# Fitting a minibinder to a fungal glutaredoxin domain-containing protein

A tyrosine just ahead of two closely spaced cysteines marks the binding site on this target, a fungal glutaredoxin domain-containing protein. A 78-residue minibinder lays two helices across that tyrosine's loop and the target's long N-terminal helix. All structures and binding effects here are inferred by computation, not observed.

Target sequence: MTRHIYTREAIEIATFLTLSVRTTIKVISSAHHHMGAAFSQSSPRIMSPAVKSKVDKAIADNKIAVFSKSYCPYCKQAKNTLSQLGIKFYVLELDEVDDGAQIQDYLQEKTGQRTVPNIFINGQHLGGNSDLQTKKSTGELEKLLA

Starting binder: QSDAEIMAKFARKLKKYLRLVRKFYKSPGSLSEKEMDFLMQFENSAENFTLFIIARYEEQEREERAAASGGGKAKLNQ

Computed backbone of the complex, before any changes:
């Protein structure tokens, strides 16, 4: 109990911080607009050609591509499953890159799935961790990787 | 990446964010396009950090419940 740092109070503080950041960015964005500069909004709907290219290349160049977040237990489980098979796989940790949200938006557009892990095998969308574990349990995963 | 590394990375981004916000309010035209992009993108970093805290809280709660039931099995697959 006393050594737990992940508390309801910690959630409340992190949530307040996010709301404060959102409010501040709205003010800055509005002021920046009046200065006549090109505007970037906190809204995530800008589809960068660089993001599309980065994602498509990662999927095309790698037999297995995993879009992940470093803290996510399901992402850890998926990566452990793939590691136990001894097969090289590509990982991009979306919480560690500045364009992570845009990558998730593009993945949602491309596949219908925004959640992580988001897994591709042989250039084809596999799905999430539950899809990976199901294919492993049925023997289909080994066939996809053969 | 350990939780400590995740927290340290977010703390560095937060420090940069706060510095740039102060810079913007002191002299709004002083920020470069790259600095302005960092400000606008920081909301995603804050949201990701909040989701990280929630995910760890939920994992911690599940582990405590499992320990309280005798180190036993979750009944999730009934």
């Amino acid at each position: 109990m006393t050594r737990h740092i992940y508390t309801r109070e910690a959630i409340e503080i992190a949530t307040f911080l996010t709301l404060s950041v959102r409010t501040t960015i709205k003010v800055i964005s509005s002021a920046h607009h009046h200065m006549g500069a090109a505007f970037s909004q906190s809204s995530p709907r800008i589809m960068s050609p660089a993001v599309k290219s980065k994602v498509d290349k990662a999927i095309a160049d790698n037999k297995i591509a995993v879009f992940s977040k470093s803290y996510c237990p399901y992402c850890k489980q998926a990566k452990n499953t793939l590691s136990q098979l001894g097969i090289k796989f590509y990982v991009l940790e979306l919480d560690e890159v500045d364009d992570g949200a845009q990558i998730q938006d593009y993945l949602q557009e491309k596949t219908g799935q925004r959640t992580v892990p988001n897994i591709f095998i042989n250039g084809q969308h596999l799905g999430g961790n539950s899809d990976l574990q199901t294919k492993k349990s049925t023997g289909e995963l080994e066939k996809l990787l053969a | 990446q350990s939780d400590a590394e995740i927290m340290a990375k977010f703390a560095r981004k937060l420090k940069k964010y706060l510095r740039l916000v102060r810079k913007f309010y002191k002299s709004p035209g002083s920020l470069s396009e790259k600095e302005m992009d960092f400000l606008m993108q920081f909301e995603n970093s804050a949201e990701n950090f909040t989701l990280f805290i929630i995910a760890r809280y939920e994992e911690q709660e599940r582990e405590e419940r499992a320990a309280a039931s005798g180190g036993g099995k979750a009944k999730l697959n009934q």

Each variant is made from the reference, the best design so far, and compared with it.

## The long helix and the cysteine loop

Q: On binder helix 2, Met40 rests on target Ile25, Ile28 and Ser29, and Ala55 on target Tyr71. How do M40E and A55F change affinity?

A: They probably leave it about unchanged, and neither is kept. The pose shifts, Glu40 hydrogen-bonds to target Ser29, and Phe55 meets target Pro73. Opposing effects could be cancelling.

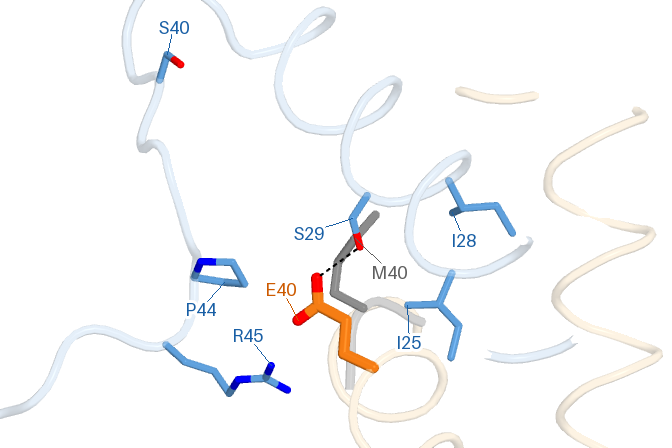
M40E near target Ile25, Ile28 and Ser29, with the old side chain gray, the new one orange and target residues blue. The close-ups each come from a single predicted structure, whose polar contacts are dashed; only those that persist from model to model count as bonds in the text.

Q: Binder Leu39 touches target Ile28. Briefly, how does L39F change binding?

A: It erodes predicted binding and is dropped. Phe39 reaches target Ile25 and Ile28, but binder Met40 loses the latter, suggesting that the ring crowds its neighbor.

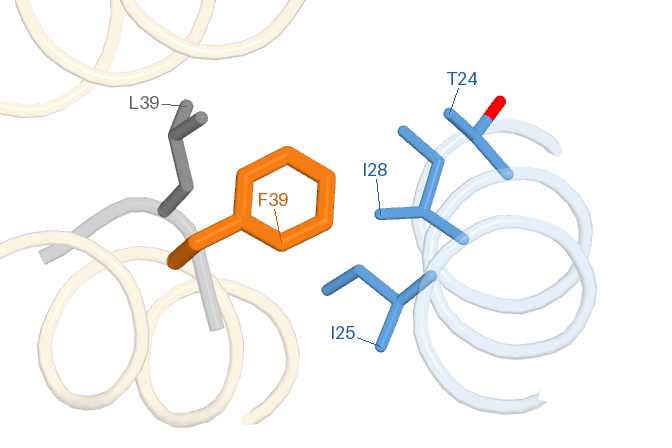
L39F beside target Thr24, Ile25 and Ile28.

Q: Binder Leu51 grazes target Lys69 and Tyr71, and binder Ala55 touches that tyrosine. Can L51E with A55F be regarded as beneficial?

A: Yes, the pair is predicted to help, and this becomes the reference. Glu51 forms a salt bridge with target Lys69 and both packs against and hydrogen-bonds to Tyr71. Phe55 covers target Tyr71, Cys72 and Pro73. Charge pairing and broader packing may both contribute.

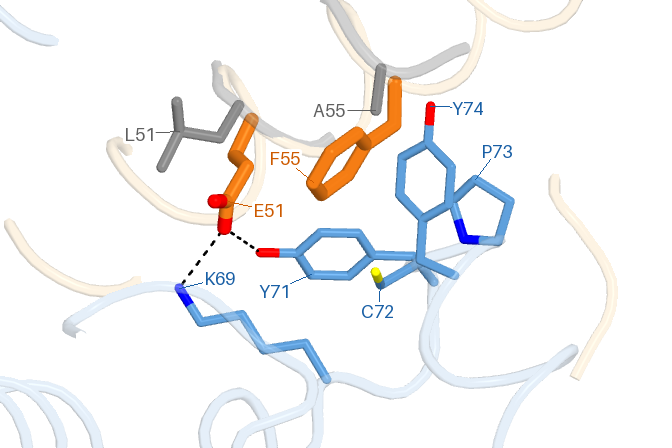
L51E and A55F with target Lys69 and Tyr71 through Tyr74.

Q: Tyr17, on binder helix 1, touches target Val21, while binder Glu43 forms a salt bridge with target Arg22. How would a binder carrying Y17L and E43L fare?

A: Likely on par with the reference, which stays. Leu17 retains target Val21, and Leu43 lies against target Val21, Arg22 and Ile25. Nonpolar contact may offset the lost salt bridge.

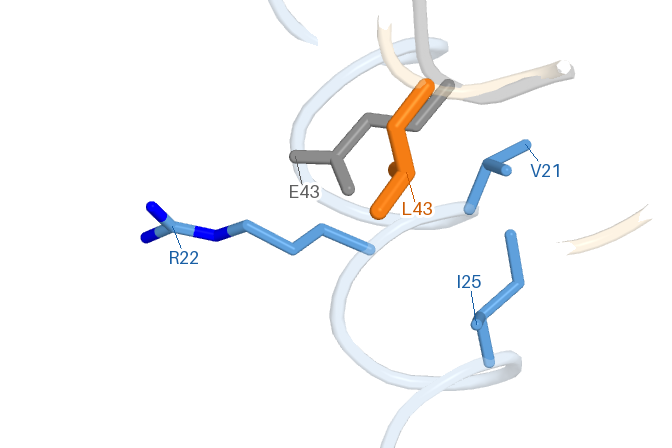
E43L beside target Val21, Arg22 and Ile25.

## Around the target's tyrosines

Q: Binder Phe55 covers target Tyr71 through Pro73. Binder Arg56 touches target Tyr6 and hydrogen-bonds to the Tyr71 backbone. With F55I and R56Y, does the binder become less sticky?

A: Yes, far less sticky in the prediction, so both are discarded. Ile55 misses target Cys72, while Tyr56 only brushes target Arg3. Binder Asp3 and Met7 also lose target Tyr6. Breaking the link between the two tyrosines may be costly, though neither mutation is isolated.

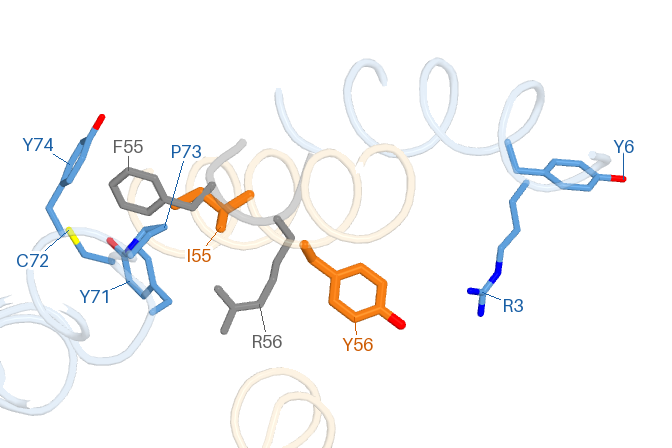
F55I and R56Y with target Arg3, Tyr6 and Tyr71 through Tyr74.

Q: Binder Phe52 nestles against target Tyr6 and Tyr71. Does F52Y make the binder stickier?

A: No, it is modelled as less sticky, and Phe52 stays. Tyr52 keeps both contacts and adds a hydrogen bond to target Tyr6, but binder Phe55 and Arg56 lose their hold on target Tyr71. Accommodating the hydroxyl seems to disturb its surroundings.

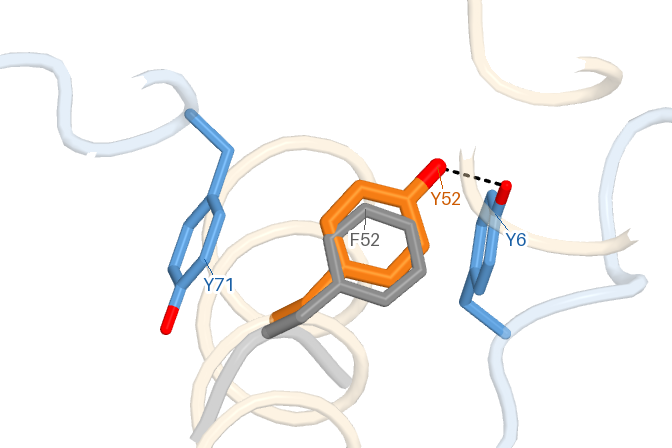
F52Y with target Tyr6 and Tyr71.

Q: Binder Gln41 scarcely reaches target Asp98 and Gln102. How does Q41R change affinity?

A: It probably raises it, and the variant becomes the reference. Arg41 leans on target Asp98 and hydrogen-bonds to its backbone. A long, positive side chain plausibly suits this acidic loop.

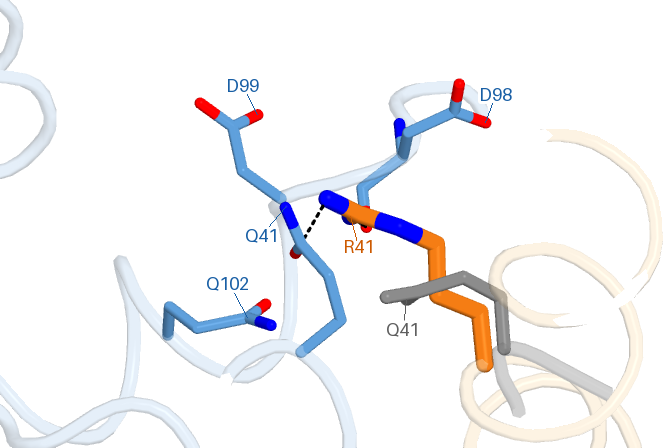
Binder mutation Q41R near target Asp98, Asp99 and Gln102.

Q: Leu76, in the binder's tail, touches target Tyr74. What does L76Y do to binding?

A: It leaves predicted binding much as it is and is not adopted. Tyr76 finds no lasting contact, suggesting that this tail position contributes little.

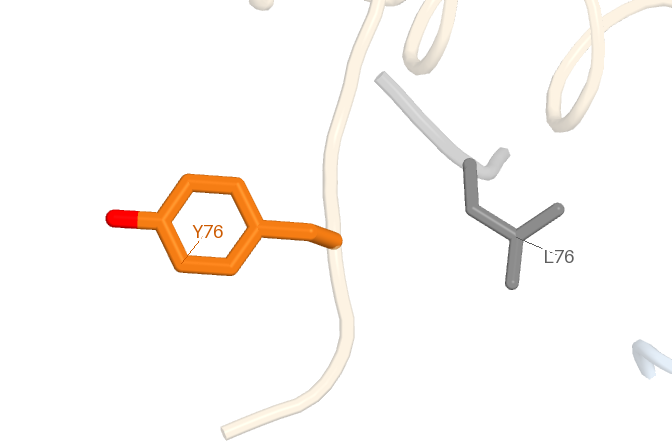
L76Y, with the old binder laid onto the new pose and no target residue close enough to draw.

Q: Binder Glu51 pairs with target Lys69 and hydrogen-bonds to target Tyr71. Can E51Q be considered beneficial?

A: No, it is predicted to be highly detrimental, so Glu51 stays. Gln51 holds neither partner. Because the two side chains are similar in size, the missing charge is the likely cause.

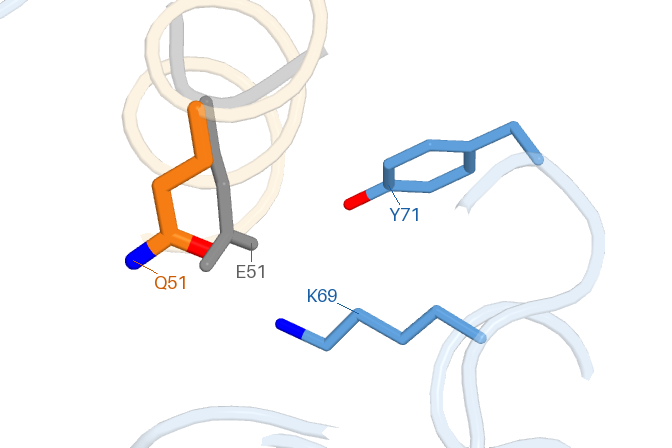
E51Q near target Lys69 and Tyr71.

Q: Were E51R to replace that same glutamate beside target Lys69 and Tyr71, how would the binder fare?

A: Likely far worse than the reference, which stands. Arg51 makes no stable target contact, consistent with a bulky positive group being unsuited to a position facing lysine.

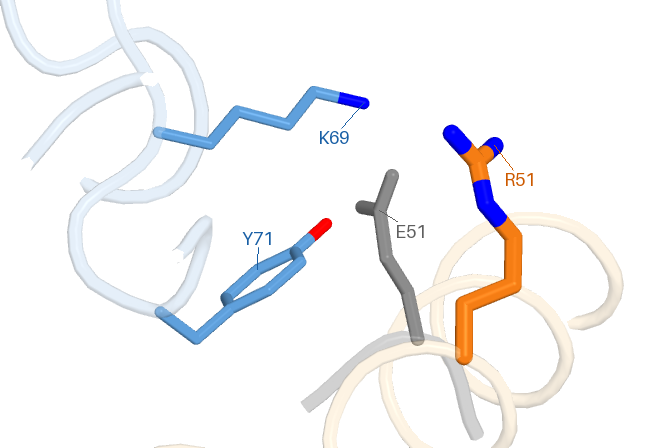
E51R near target Lys69 and Tyr71.

## Along both binder helices

Q: Binder Ile6 touches target Tyr71, and binder Tyr17 touches target Val21. With I6F and Y17F, does the binder become less sticky?

A: No, it is expected to be stickier, and both mutations enter the reference. Phe6 stays on target Tyr71, while Phe17 spreads over target Val21, Thr24 and Ile25. A ring without a hydroxyl may suit this largely nonpolar patch, but either mutation could account for the gain.

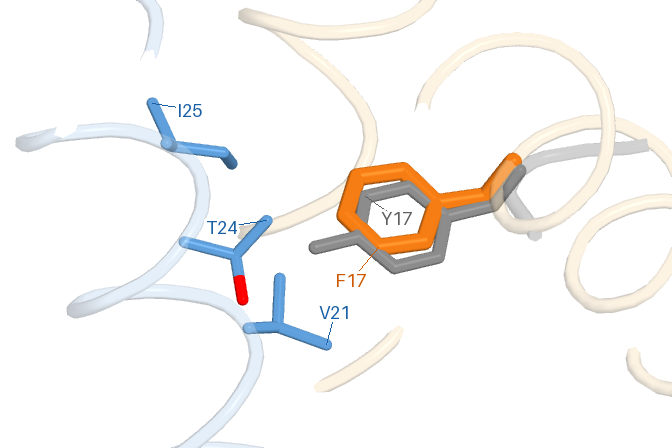
Y17F against target Val21, Thr24 and Ile25.

Q: Binder Asn48 hydrogen-bonds to target Lys69 and Tyr71. Binder Gln60 touches target His4 and Tyr6, bonding to the latter's backbone. Do N48K and Q60E make the binder stickier?

A: No, it is computed to be far less sticky, and neither is kept. Lys48 merely skims target Tyr71 and Asp95. Glu60 hydrogen-bonds to target His4 and still touches Tyr6, without the backbone bond. Lost hydrogen bonds and a positive charge near target Lys69 may share the blame.

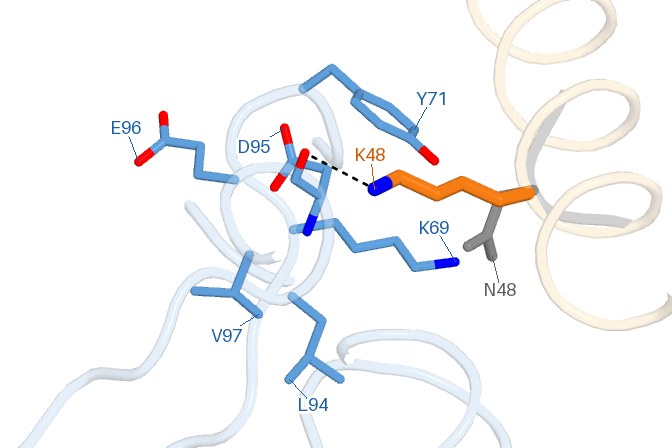
N48K near target Lys69, Tyr71 and Asp95.

Q: Binder Phe6 and Glu51 both contact target Tyr71, and the glutamate also holds target Lys69. How do F6I and E51D change affinity?

A: They probably lower it sharply, and both are dropped. Ile6 has no steady partner, and Asp51 hardly reaches target Lys69 or Tyr71. Aspartate keeps the charge but may be too short, although F6I could also contribute.

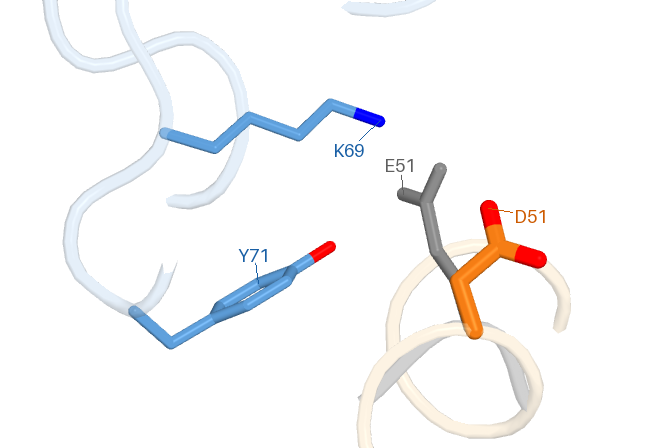
E51D near target Lys69 and Tyr71.

Q: Binder Arg62 lightly brushes target Tyr74. Briefly, how does R62K change binding?

A: Predicted binding stays about the same, and the reference is retained. Lys62 hydrogen-bonds to target Tyr74, but binder Asn48 loses a backbone hydrogen bond with target Tyr71, perhaps an even trade.

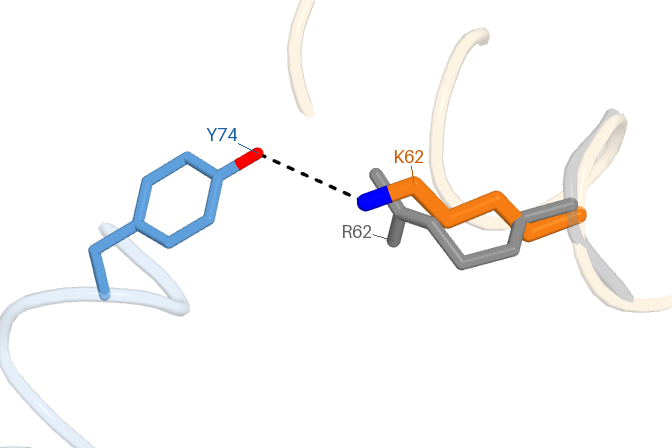
R62K beside target Tyr74.

Q: Binder Met36 lies against target His32. Can M36I be regarded as beneficial?

A: No, it is predicted to be inconsequential and is left out. Ile36 touches the same histidine, so either nonpolar side chain seems adequate.

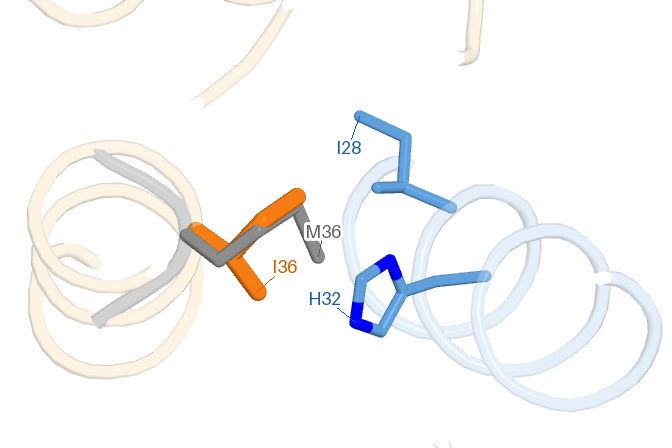
M36I near target Ile28 and His32.

Q: Binder Phe10 rests on target Leu17, and binder Arg41 bonds to the backbone of target Asp98. How would a binder carrying F10D and R41G fare?

A: Likely far worse than the reference, so neither is adopted. Neither new residue keeps a target contact. A charge in a nonpolar site and a glycine in a helix could each do harm.

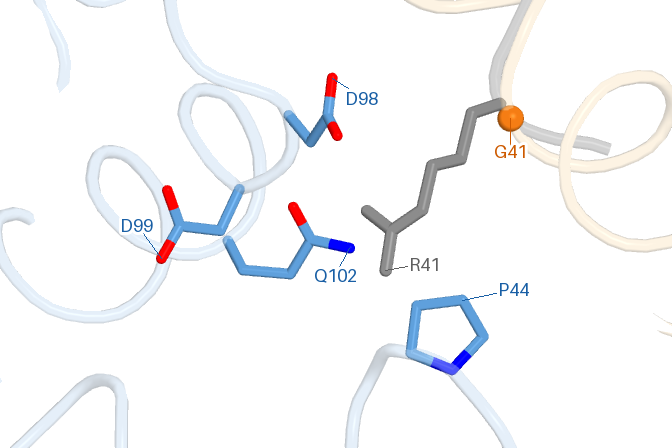
R41G near target Asp98, Asp99 and Gln102.

## The whole interface

The best design carries I6F, Y17F, Q41R, L51E and A55F. Its interface is confidently modelled, and it is predicted to bind far better than the starting binder.

Final binder: QSDAEFMAKFARKLKKFLRLVRKFYKSPGSLSEKEMDFLMRFENSAENFTEFIIFRYEEQEREERAAASGGGKAKLNQ

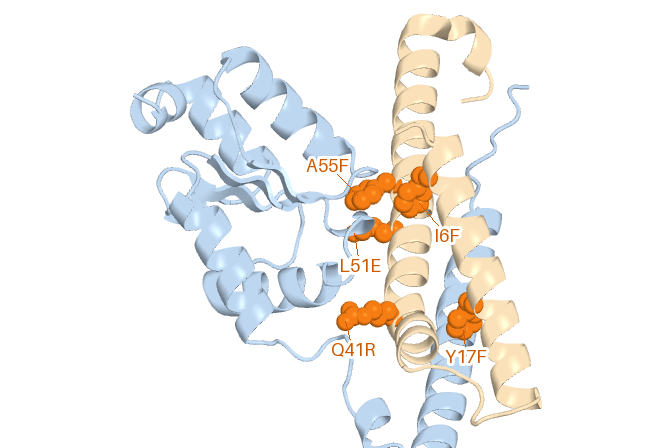
The final complex, with the target pale blue, the binder pale orange and side chains that differ from the start as orange spheres.

Most clearly, the predictions favor glutamate at binder position 51, apparently for the charge and reach to engage target Lys69 and Tyr71. Around that tyrosine they favor binder Phe52 and, on evidence from paired mutations, aromatic Phe6 and Phe55 and hydrogen-bonding Asn48 and Arg56. The preferred design also sets nonpolar binder Phe10, Phe17 and Leu39 along the target's long helix, and binder Arg41 against its acidic loop.

Binder positions 36, 62 and 76 tolerate the substitutions tried. The predictions argue against a ring at binder position 39, a hydroxyl at 52, removing or reversing the charge at 51, and combinations that strip hydrogen bonds from target Lys69 and Tyr71.